The target is a bacterial hemerythrin HHE cation binding region.

Target sequence: MKRCPALRNLSNEHHQGLVLAKRAKRAAGTEDAQRVWQEIRDRFAAELEPHFRAEENGLLPALERIGKAGLVQQTLDEHTELRRLVGENSAPAMTGFAELLERHIRFEERELFETAQQELSPAELDKLAH

Starting minibinder sequence: NQEAEDERIMERFSALFARLFRMLDALEDMLERVQRSSSPDRPRRERRLERRLARVRRMHERAFAAHSIMRRLRRLRRAAQQ

Predicted starting complex, target first:
Amino acid sequence: MKRCPALRNLSNEHHQGLVLAKRAKRAAGTEDAQRVWQEIRDRFAAELEPHFRAEENGLLPALERIGKAGLVQQTLDEHTELRRLVGENSAPAMTGFAELLERHIRFEERELFETAQQELSPAELDKLAH
Amino acid sequence: NQEAEDERIMERFSALFARLFRMLDALEDMLERVQRSSSPDRPRRERRLERRLARVRRMHERAFAAHSIMRRLRRLRRAAQQ
Repeated sequence: MKRCPALRNLSNEHHQGLVLAKRAKRAAGTEDAQRVWQEIRDRFAAELEPHFRAEENGLLPALERIGKAGLVQQTLDEHTELRRLVGENSAPAMTGFAELLERHIRFEERELFETAQQELSPAELDKLAH
Repeated sequence: NQEAEDERIMERFSALFARLFRMLDALEDMLERVQRSSSPDRPRRERRLERRLARVRRMHERAFAAHSIMRRLRRLRRAAQQ
């Protein structure tokens, strides 16, 4: 499905998130794990945290207003868990982060963004294009 | 117009990111298979794949930085028009 202009910037940022998830999964349990995890935690703070806040401040309230509370709650729950995992310096946290981040991005692309694109009005979508 | 052109540029970024991600995915899979190999040329093949992977990662980093700059410029232009 082609992503509409209002969500395209967020969707482009998901590719960076998928790269981070893949690096975390590959490095976990190896000699490079600690170094790679620190790089990923820095990238999360610089890139994914602002991405999550953009969703939380614009997209999720818009979806809440049209009755998509279930999708909103799943997004918030997964954002909370990802923030918790990235704050831990452990191999289980690194592995859990990698798996959850990939699943979270897939969920957002396939369910959250699809629903928003199909069900938010053009006026509501235009407000998100920041 | 400018808004339509900006959207075309963002579509090009989407296509580029998808291609770069597929390249990274393929290179990482190839590297994993080589690392499990007992072939005598494993160290040489591993080093070659690692260099290619690093190069594609740098391309992705540059593309993402350019995307972030373009997104910021679009926000500034929209604010100036209001």

Every structure and every effect on binding described here comes from computation, not experiment.

Should a variant of the starting binder with Phe21 to Val, Gln35 to Met and Phe64 to Leu be prioritized?

Result: No; predicted binding falls sharply. Binder Phe21 originally rests against target Leu18, Val19 and Lys22, and Phe64 against target Glu13, Gln16 and Glu47, while Gln35 only grazes the target. Smaller side chains may cover these patches poorly, but the variant has no reliable pose to confirm this.

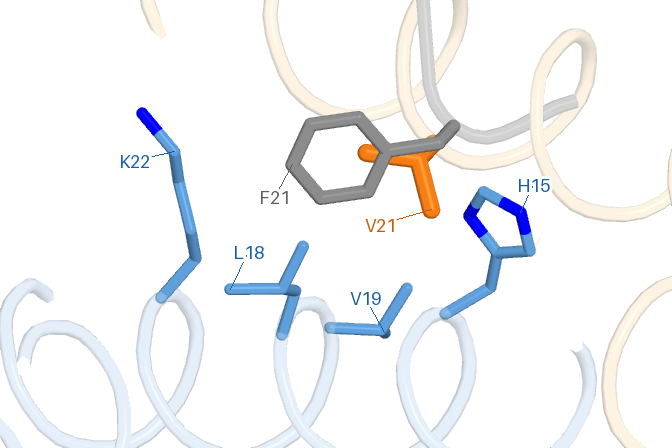
Binder Phe21 to Val, with the old side chain gray, the new one orange, and target His15, Leu18, Val19 and Lys22 blue. Only one of the repeated predictions is pictured each time, with dashes for its possible hydrogen bonds; a bond that most other predictions lack is treated as absent in the text.

What do Phe21 to Asn, Ala26 to Arg and Phe64 to Trp do to the starting binder's affinity?

Result: They raise predicted affinity greatly, making this the best design so far. Binder Asn21 trades packing for hydrogen bonds to target Lys22 and the His15 backbone. Binder Trp64 keeps the old ring's contacts and, having an indole NH, adds a hydrogen bond to target Glu47. Binder position 26 makes no lasting contact either way. The new bonds plausibly explain the gain, though no substitution is tested alone.

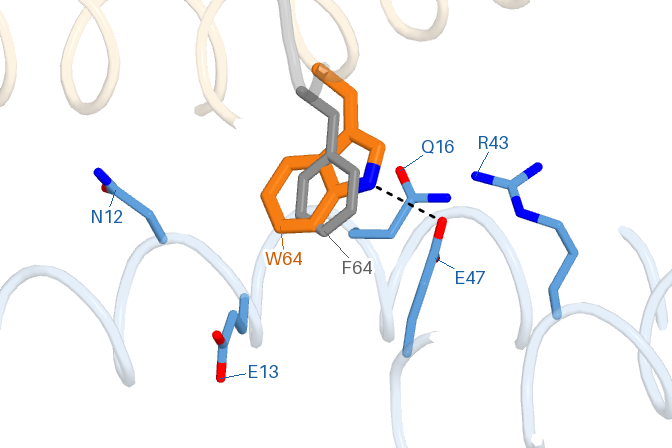
Binder Phe64 to Trp, with target Asn12, Glu13, Gln16, Arg43 and Glu47.

Is the binder with Ser14 to Thr, Glu61 to Gln and Arg71 to Tyr better, worse or tied?

Result: Far worse in prediction, with no dependable placement on the target. Binder Glu61 and Arg71 otherwise form salt bridges with target Arg43 and Glu13, which neutral replacements cannot do. Disturbing binder Ser14's hydrogen bond to target Asn12 may also contribute.

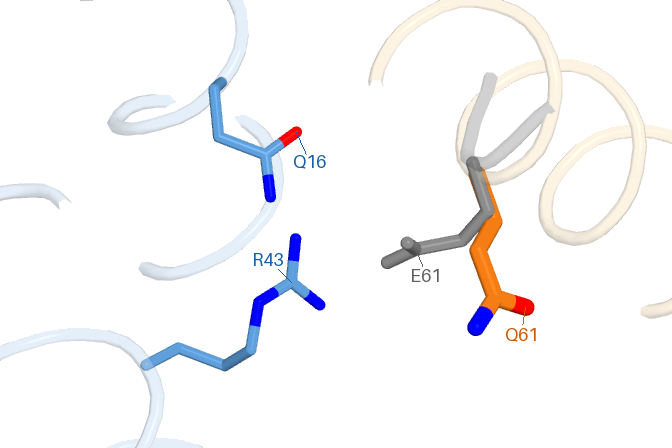
Binder Glu61 to Gln, overlaid on the earlier pose, with target Gln16 and Arg43.

What is the binding consequence of changing binder Phe17 to Asn?

Result: Greatly reduced predicted binding. The phenyl ring lies against target Asn12 and His15, and without it the binder finds no convincing position. A small polar amide probably cannot replace that broad packing surface.

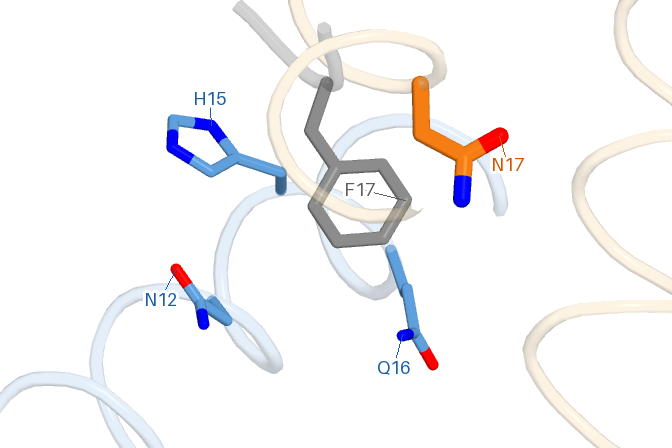
Binder Phe17 to Asn, with target Asn12, His15 and Gln16.

How would you characterise the effect of binder Asn21 to Gln?

Result: Strongly unfavourable for predicted binding. Gln21 loses the hydrogen bonds to target Lys22 and the His15 backbone, and merely brushes target His15 and Leu18. The amide is the same, so the extra methylene probably carries it out of bonding position.

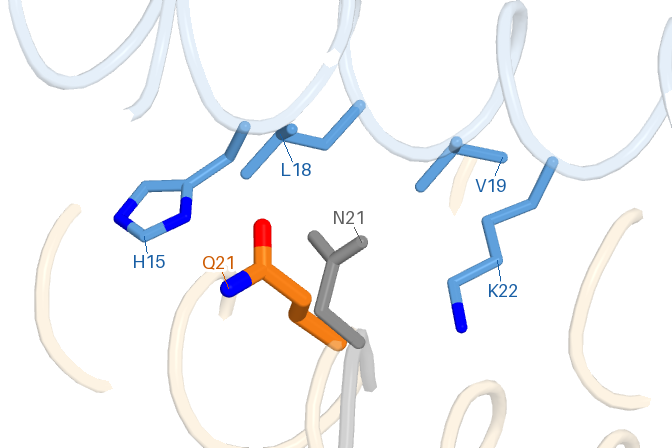
Binder Asn21 to Gln, with target His15, Leu18, Val19 and Lys22.

Does changing binder Glu61 to Leu help or hurt?

Result: It hurts predicted binding badly, leaving the pose uncertain. Leucine cannot form the salt bridge to target Arg43, which suggests that this charge pair helps anchor the binder's second helix.

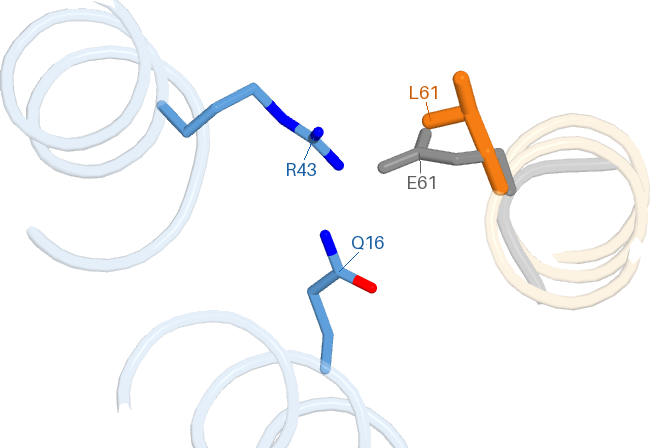
Binder Glu61 to Leu, overlaid on the earlier pose, with target Gln16 and Arg43.

Should a binder with Glu7 to Ile, Phe17 to Met and Asp25 to Gln be prioritized?

Result: No; predicted binding drops steeply, and no trustworthy complex emerges. The variant removes the acids that pair with target Arg8 and Lys22, along with the ring against target Asn12 and His15. Any of these losses could matter.

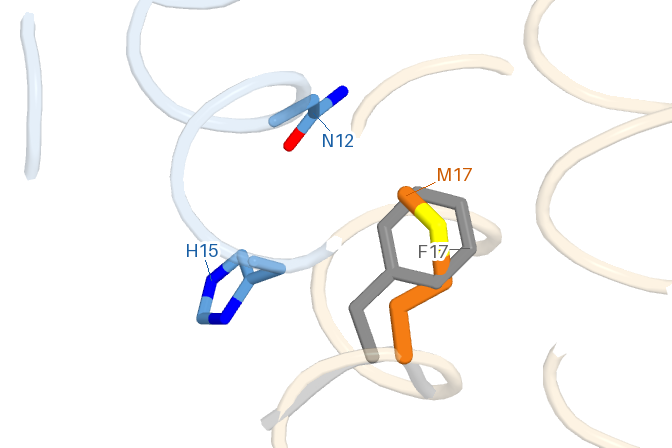
Binder Phe17 to Met, overlaid on the earlier pose, with target Asn12 and His15.

What do binder substitutions Glu11 to Asp, Leu53 to Met and Arg71 to Asp do to affinity?

Result: They leave predicted affinity about unchanged and are not kept. Binder Asp11 preserves the salt bridge to target Arg8, and Met53 makes fuller contact with target Arg26. Binder Asp71 gives up the bridge to target Glu13. Gains and losses may cancel, or each may be small.

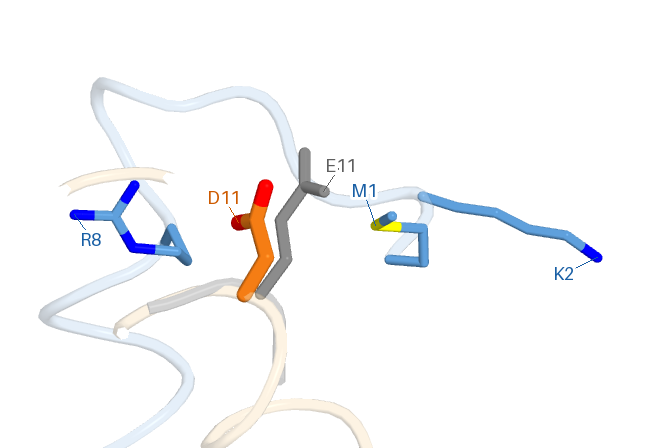
Binder Glu11 to Asp, with target Met1, Lys2 and Arg8.

Is the binder with Leu24 to Ile, Leu31 to Phe and Glu61 to Asp better, worse or tied?

Result: Worse, as computed. Binder residue 24 shifts its packing from target Lys22 to Val19, while residue 31 still meets target Arg26 and residue 61 still pairs with target Arg43. These similar contacts do not clearly explain the decline.

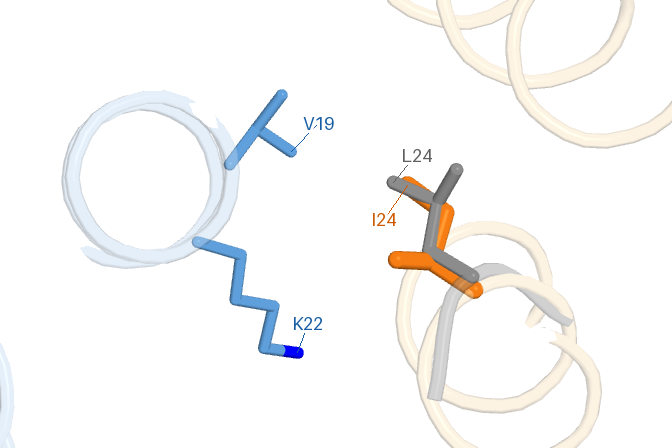
Binder Leu24 to Ile, with target Val19 and Lys22.

What follows for binding from Leu24 to Glu, Leu31 to Lys and Arg78 to Asn in the binder?

Result: Reduced predicted binding. The leucines' packing against target Lys22 and Arg26 disappears, as does Arg78's faint contact with target Ala129. New salt bridges form, including binder Glu24 to target Arg23, but binder Asn21 loses its bond to target Lys22 and Glu61 its bridge to target Arg43. The new charge pairs apparently do not compensate.

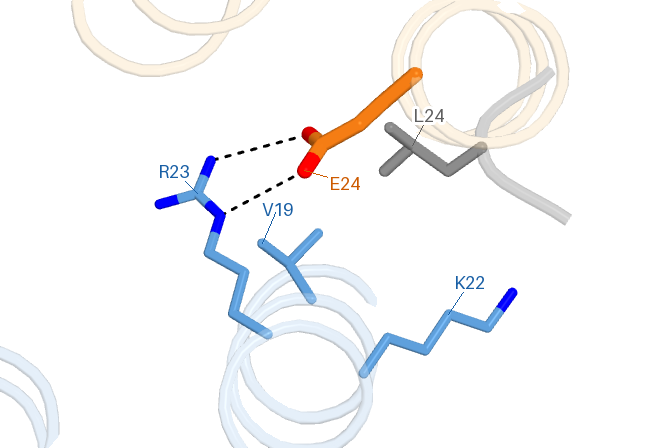
Binder Leu24 to Glu, with target Val19, Lys22 and Arg23.

How would you characterise binder substitutions Phe17 to Leu, Ala18 to Arg and Arg78 to Tyr?

Result: Very unfavourable; predicted binding suffers and the pose is unresolved. Binder Ala18 and Arg78 have only glancing contacts beforehand. Losing the ring against target Asn12 and His15 is a plausible cause, though a bulky arginine near target His15 could also interfere.

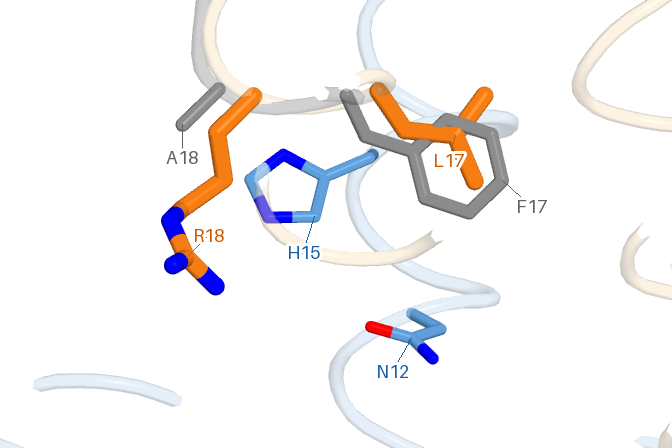
Binder Ala18 to Arg and Phe17 to Leu, overlaid on the earlier pose, with target Asn12 and His15.

Do Ala18 to Glu, Met30 to Arg and His60 to Arg help or hurt the binder?

Result: They hurt predicted binding severely, and the model cannot place the binder reliably. Binder His60 normally hydrogen bonds to target Gln16 and touches Val19, whereas binder Ala18 and Met30 offer little or no contact. A long, charged arginine may suit that patch poorly, but its effect is not isolated.

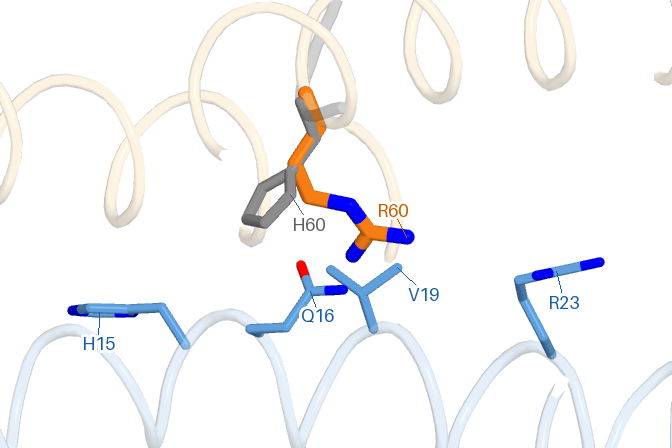
Binder His60 to Arg, overlaid on the earlier pose, with target His15, Gln16, Val19 and Arg23.

Does a binder with Ala18 to Asp, Asp25 to Glu and Glu28 to Thr deserve priority?

Result: No; expected binding falls a long way, with no credible pose. Lengthening binder Asp25 may disturb its bridge to target Lys22, and shortening Glu28 may cost contact with target Arg26. Every variant placing a charge at binder position 18 fares badly, though always alongside other substitutions.

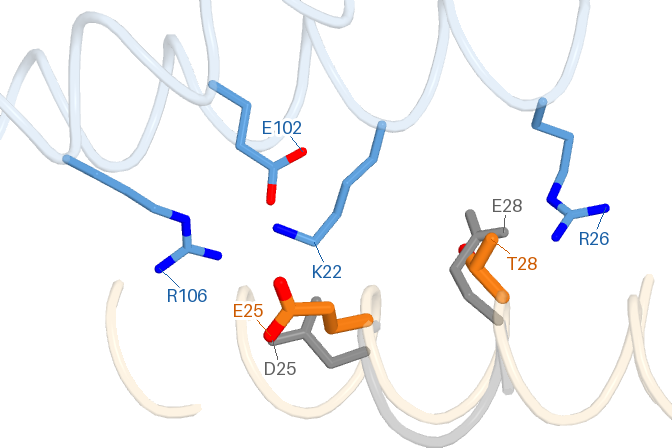
Binder Glu28 to Thr and Asp25 to Glu, overlaid on the earlier pose, with target Lys22, Arg26, Glu102 and Arg106.

What do Glu7 to Ala, Glu11 to Leu and Glu28 to Pro do to the binder's affinity?

Result: They lower predicted affinity greatly and leave the arrangement in doubt. Binder Glu7 and Glu11 both pair with target Arg8, and neither replacement can. Proline may also distort the first helix where it meets target Arg26.

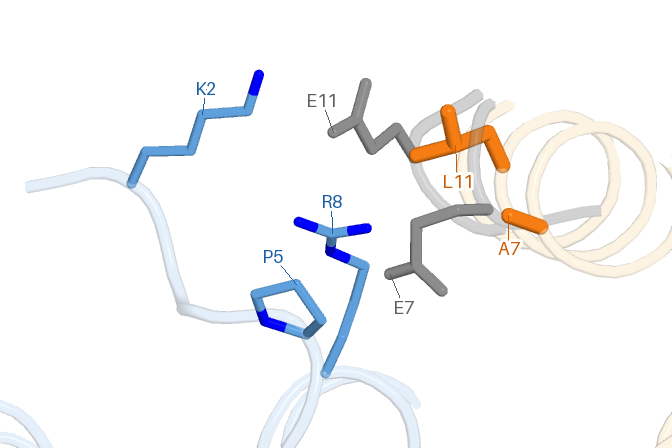
Binder Glu11 to Leu and Glu7 to Ala, with target Lys2, Pro5 and Arg8.

Is the binder with Arg57 to Phe better, worse or tied?

Result: Far better in prediction, and it becomes the best design so far. Binder Arg57 holds a positive charge beside target Arg23. Phe57 instead lies against target Val19, Lys22, Arg23 and Arg26. Relief of repulsion and added packing probably both help, even though binder Asn21's hydrogen bonds are absent from this model.

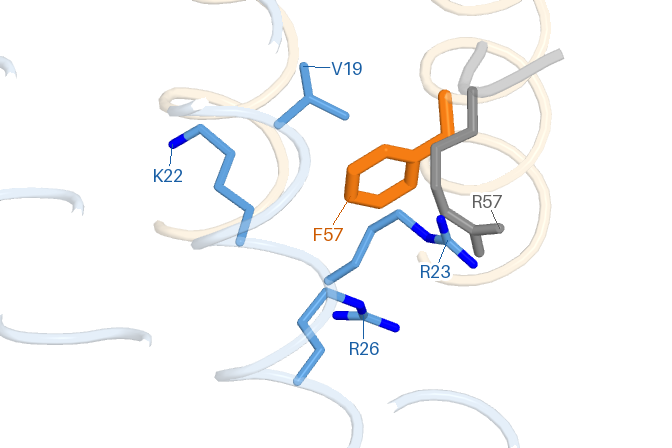
Binder Arg57 to Phe, with target Val19, Lys22, Arg23 and Arg26.

What is the binding consequence of Ser14 to Gly, Glu28 to Leu and His60 to Phe in the binder?

Result: Enhanced predicted binding, so all three join the best design so far. Binder Leu28 gives up a salt bridge to target Lys22 but packs against Lys22 and Arg26. Binder Phe60 loses the hydrogen bond to target Gln16 but covers His15 as well as Gln16 and Val19. Binder Gly14 drops a hydrogen bond to target Asn12, which gains one from binder Met10's backbone. Broader packing may outweigh the polar losses, though the credit cannot be divided.

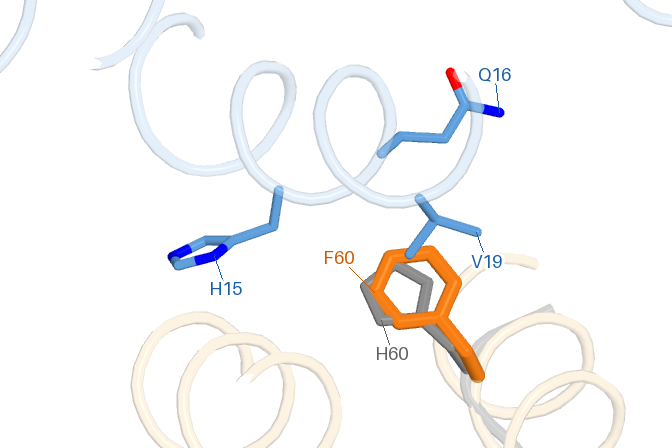
Binder His60 to Phe, with target His15, Gln16 and Val19.

How would you characterise binder substitutions Phe13 to Trp, Asp25 to Asn and Phe60 to Ile?

Result: Highly unfavourable for modelled binding. Binder Ile60 retains contact with target Val19 but loses His15 and Gln16, and binder Asn25 offers target Lys22 a hydrogen bond instead of a salt bridge. Binder residue 13 remains marginal. Binder Asn21's hydrogen bonds, present again in the best design so far, also vanish. Several losses probably add up.

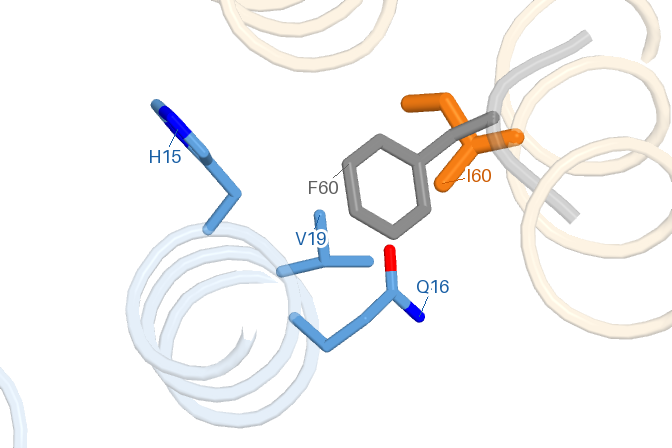
Binder Phe60 to Ile, with target His15, Gln16 and Val19.

Does changing binder Arg71 to Gln help or hurt?

Result: Neither; predicted binding is about the same, and Arg71 stays. Glutamine exchanges the salt bridge to target Glu13 for packing and a hydrogen bond with target Asn9, which suggests that this bridge is replaceable.

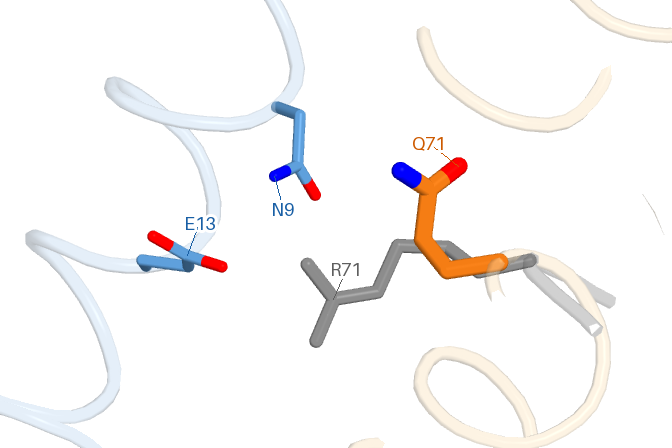
Binder Arg71 to Gln, with target Asn9 and Glu13.

The best design overall carries Ser14 to Gly, Phe21 to Asn, Ala26 to Arg, Glu28 to Leu, Arg57 to Phe, His60 to Phe and Phe64 to Trp. It is predicted to bind far better than the start, with a confidently modelled interface.

Final sequence: NQEAEDERIMERFGALFARLNRMLDRLLDMLERVQRSSSPDRPRRERRLERRLARVFRMFERAWAAHSIMRRLRRLRRAAQQ

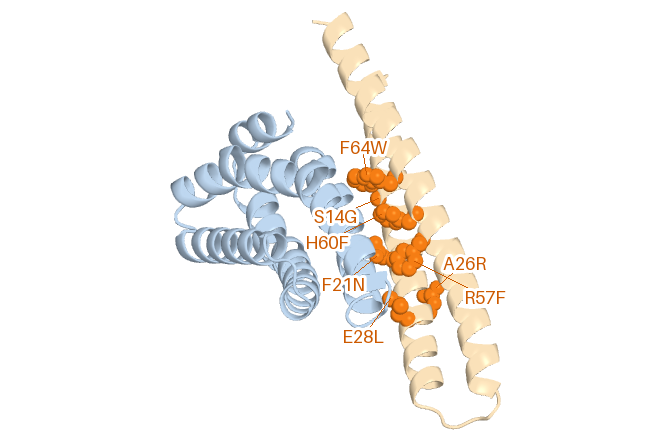
The final complex, with the target pale blue, the binder pale orange and side chains that differ from the start as orange spheres.

Against this target, the predictions favor aromatic side chains along the helical face from target Asn12 to Arg23. Binder Phe17 covers target Asn12 and His15, Phe57 covers Val19 and Arg23, and Phe60 covers His15, Gln16 and Val19. Binder Trp64 combines packing with a hydrogen bond to target Glu47. Leucines at binder positions 24 and 28 appear to suit the long side chains of target Lys22 and Arg26.

Among polar contacts, the predictions favor the short amide of binder Asn21 beside target His15 and Lys22, and binder Glu61 opposite target Arg43. On evidence from combined substitutions only, they also favor acids at binder positions 7 and 11 near target Arg8, and at 25 near target Lys22. Binder position 71 is more tolerant.

They argue against a positive charge at binder position 57, a longer amide at 21, and loss of the ring at 17 or the acid at 61. Less certainly, they also disfavor a nonaromatic residue at 60, a charge at 18 and proline within the first helix.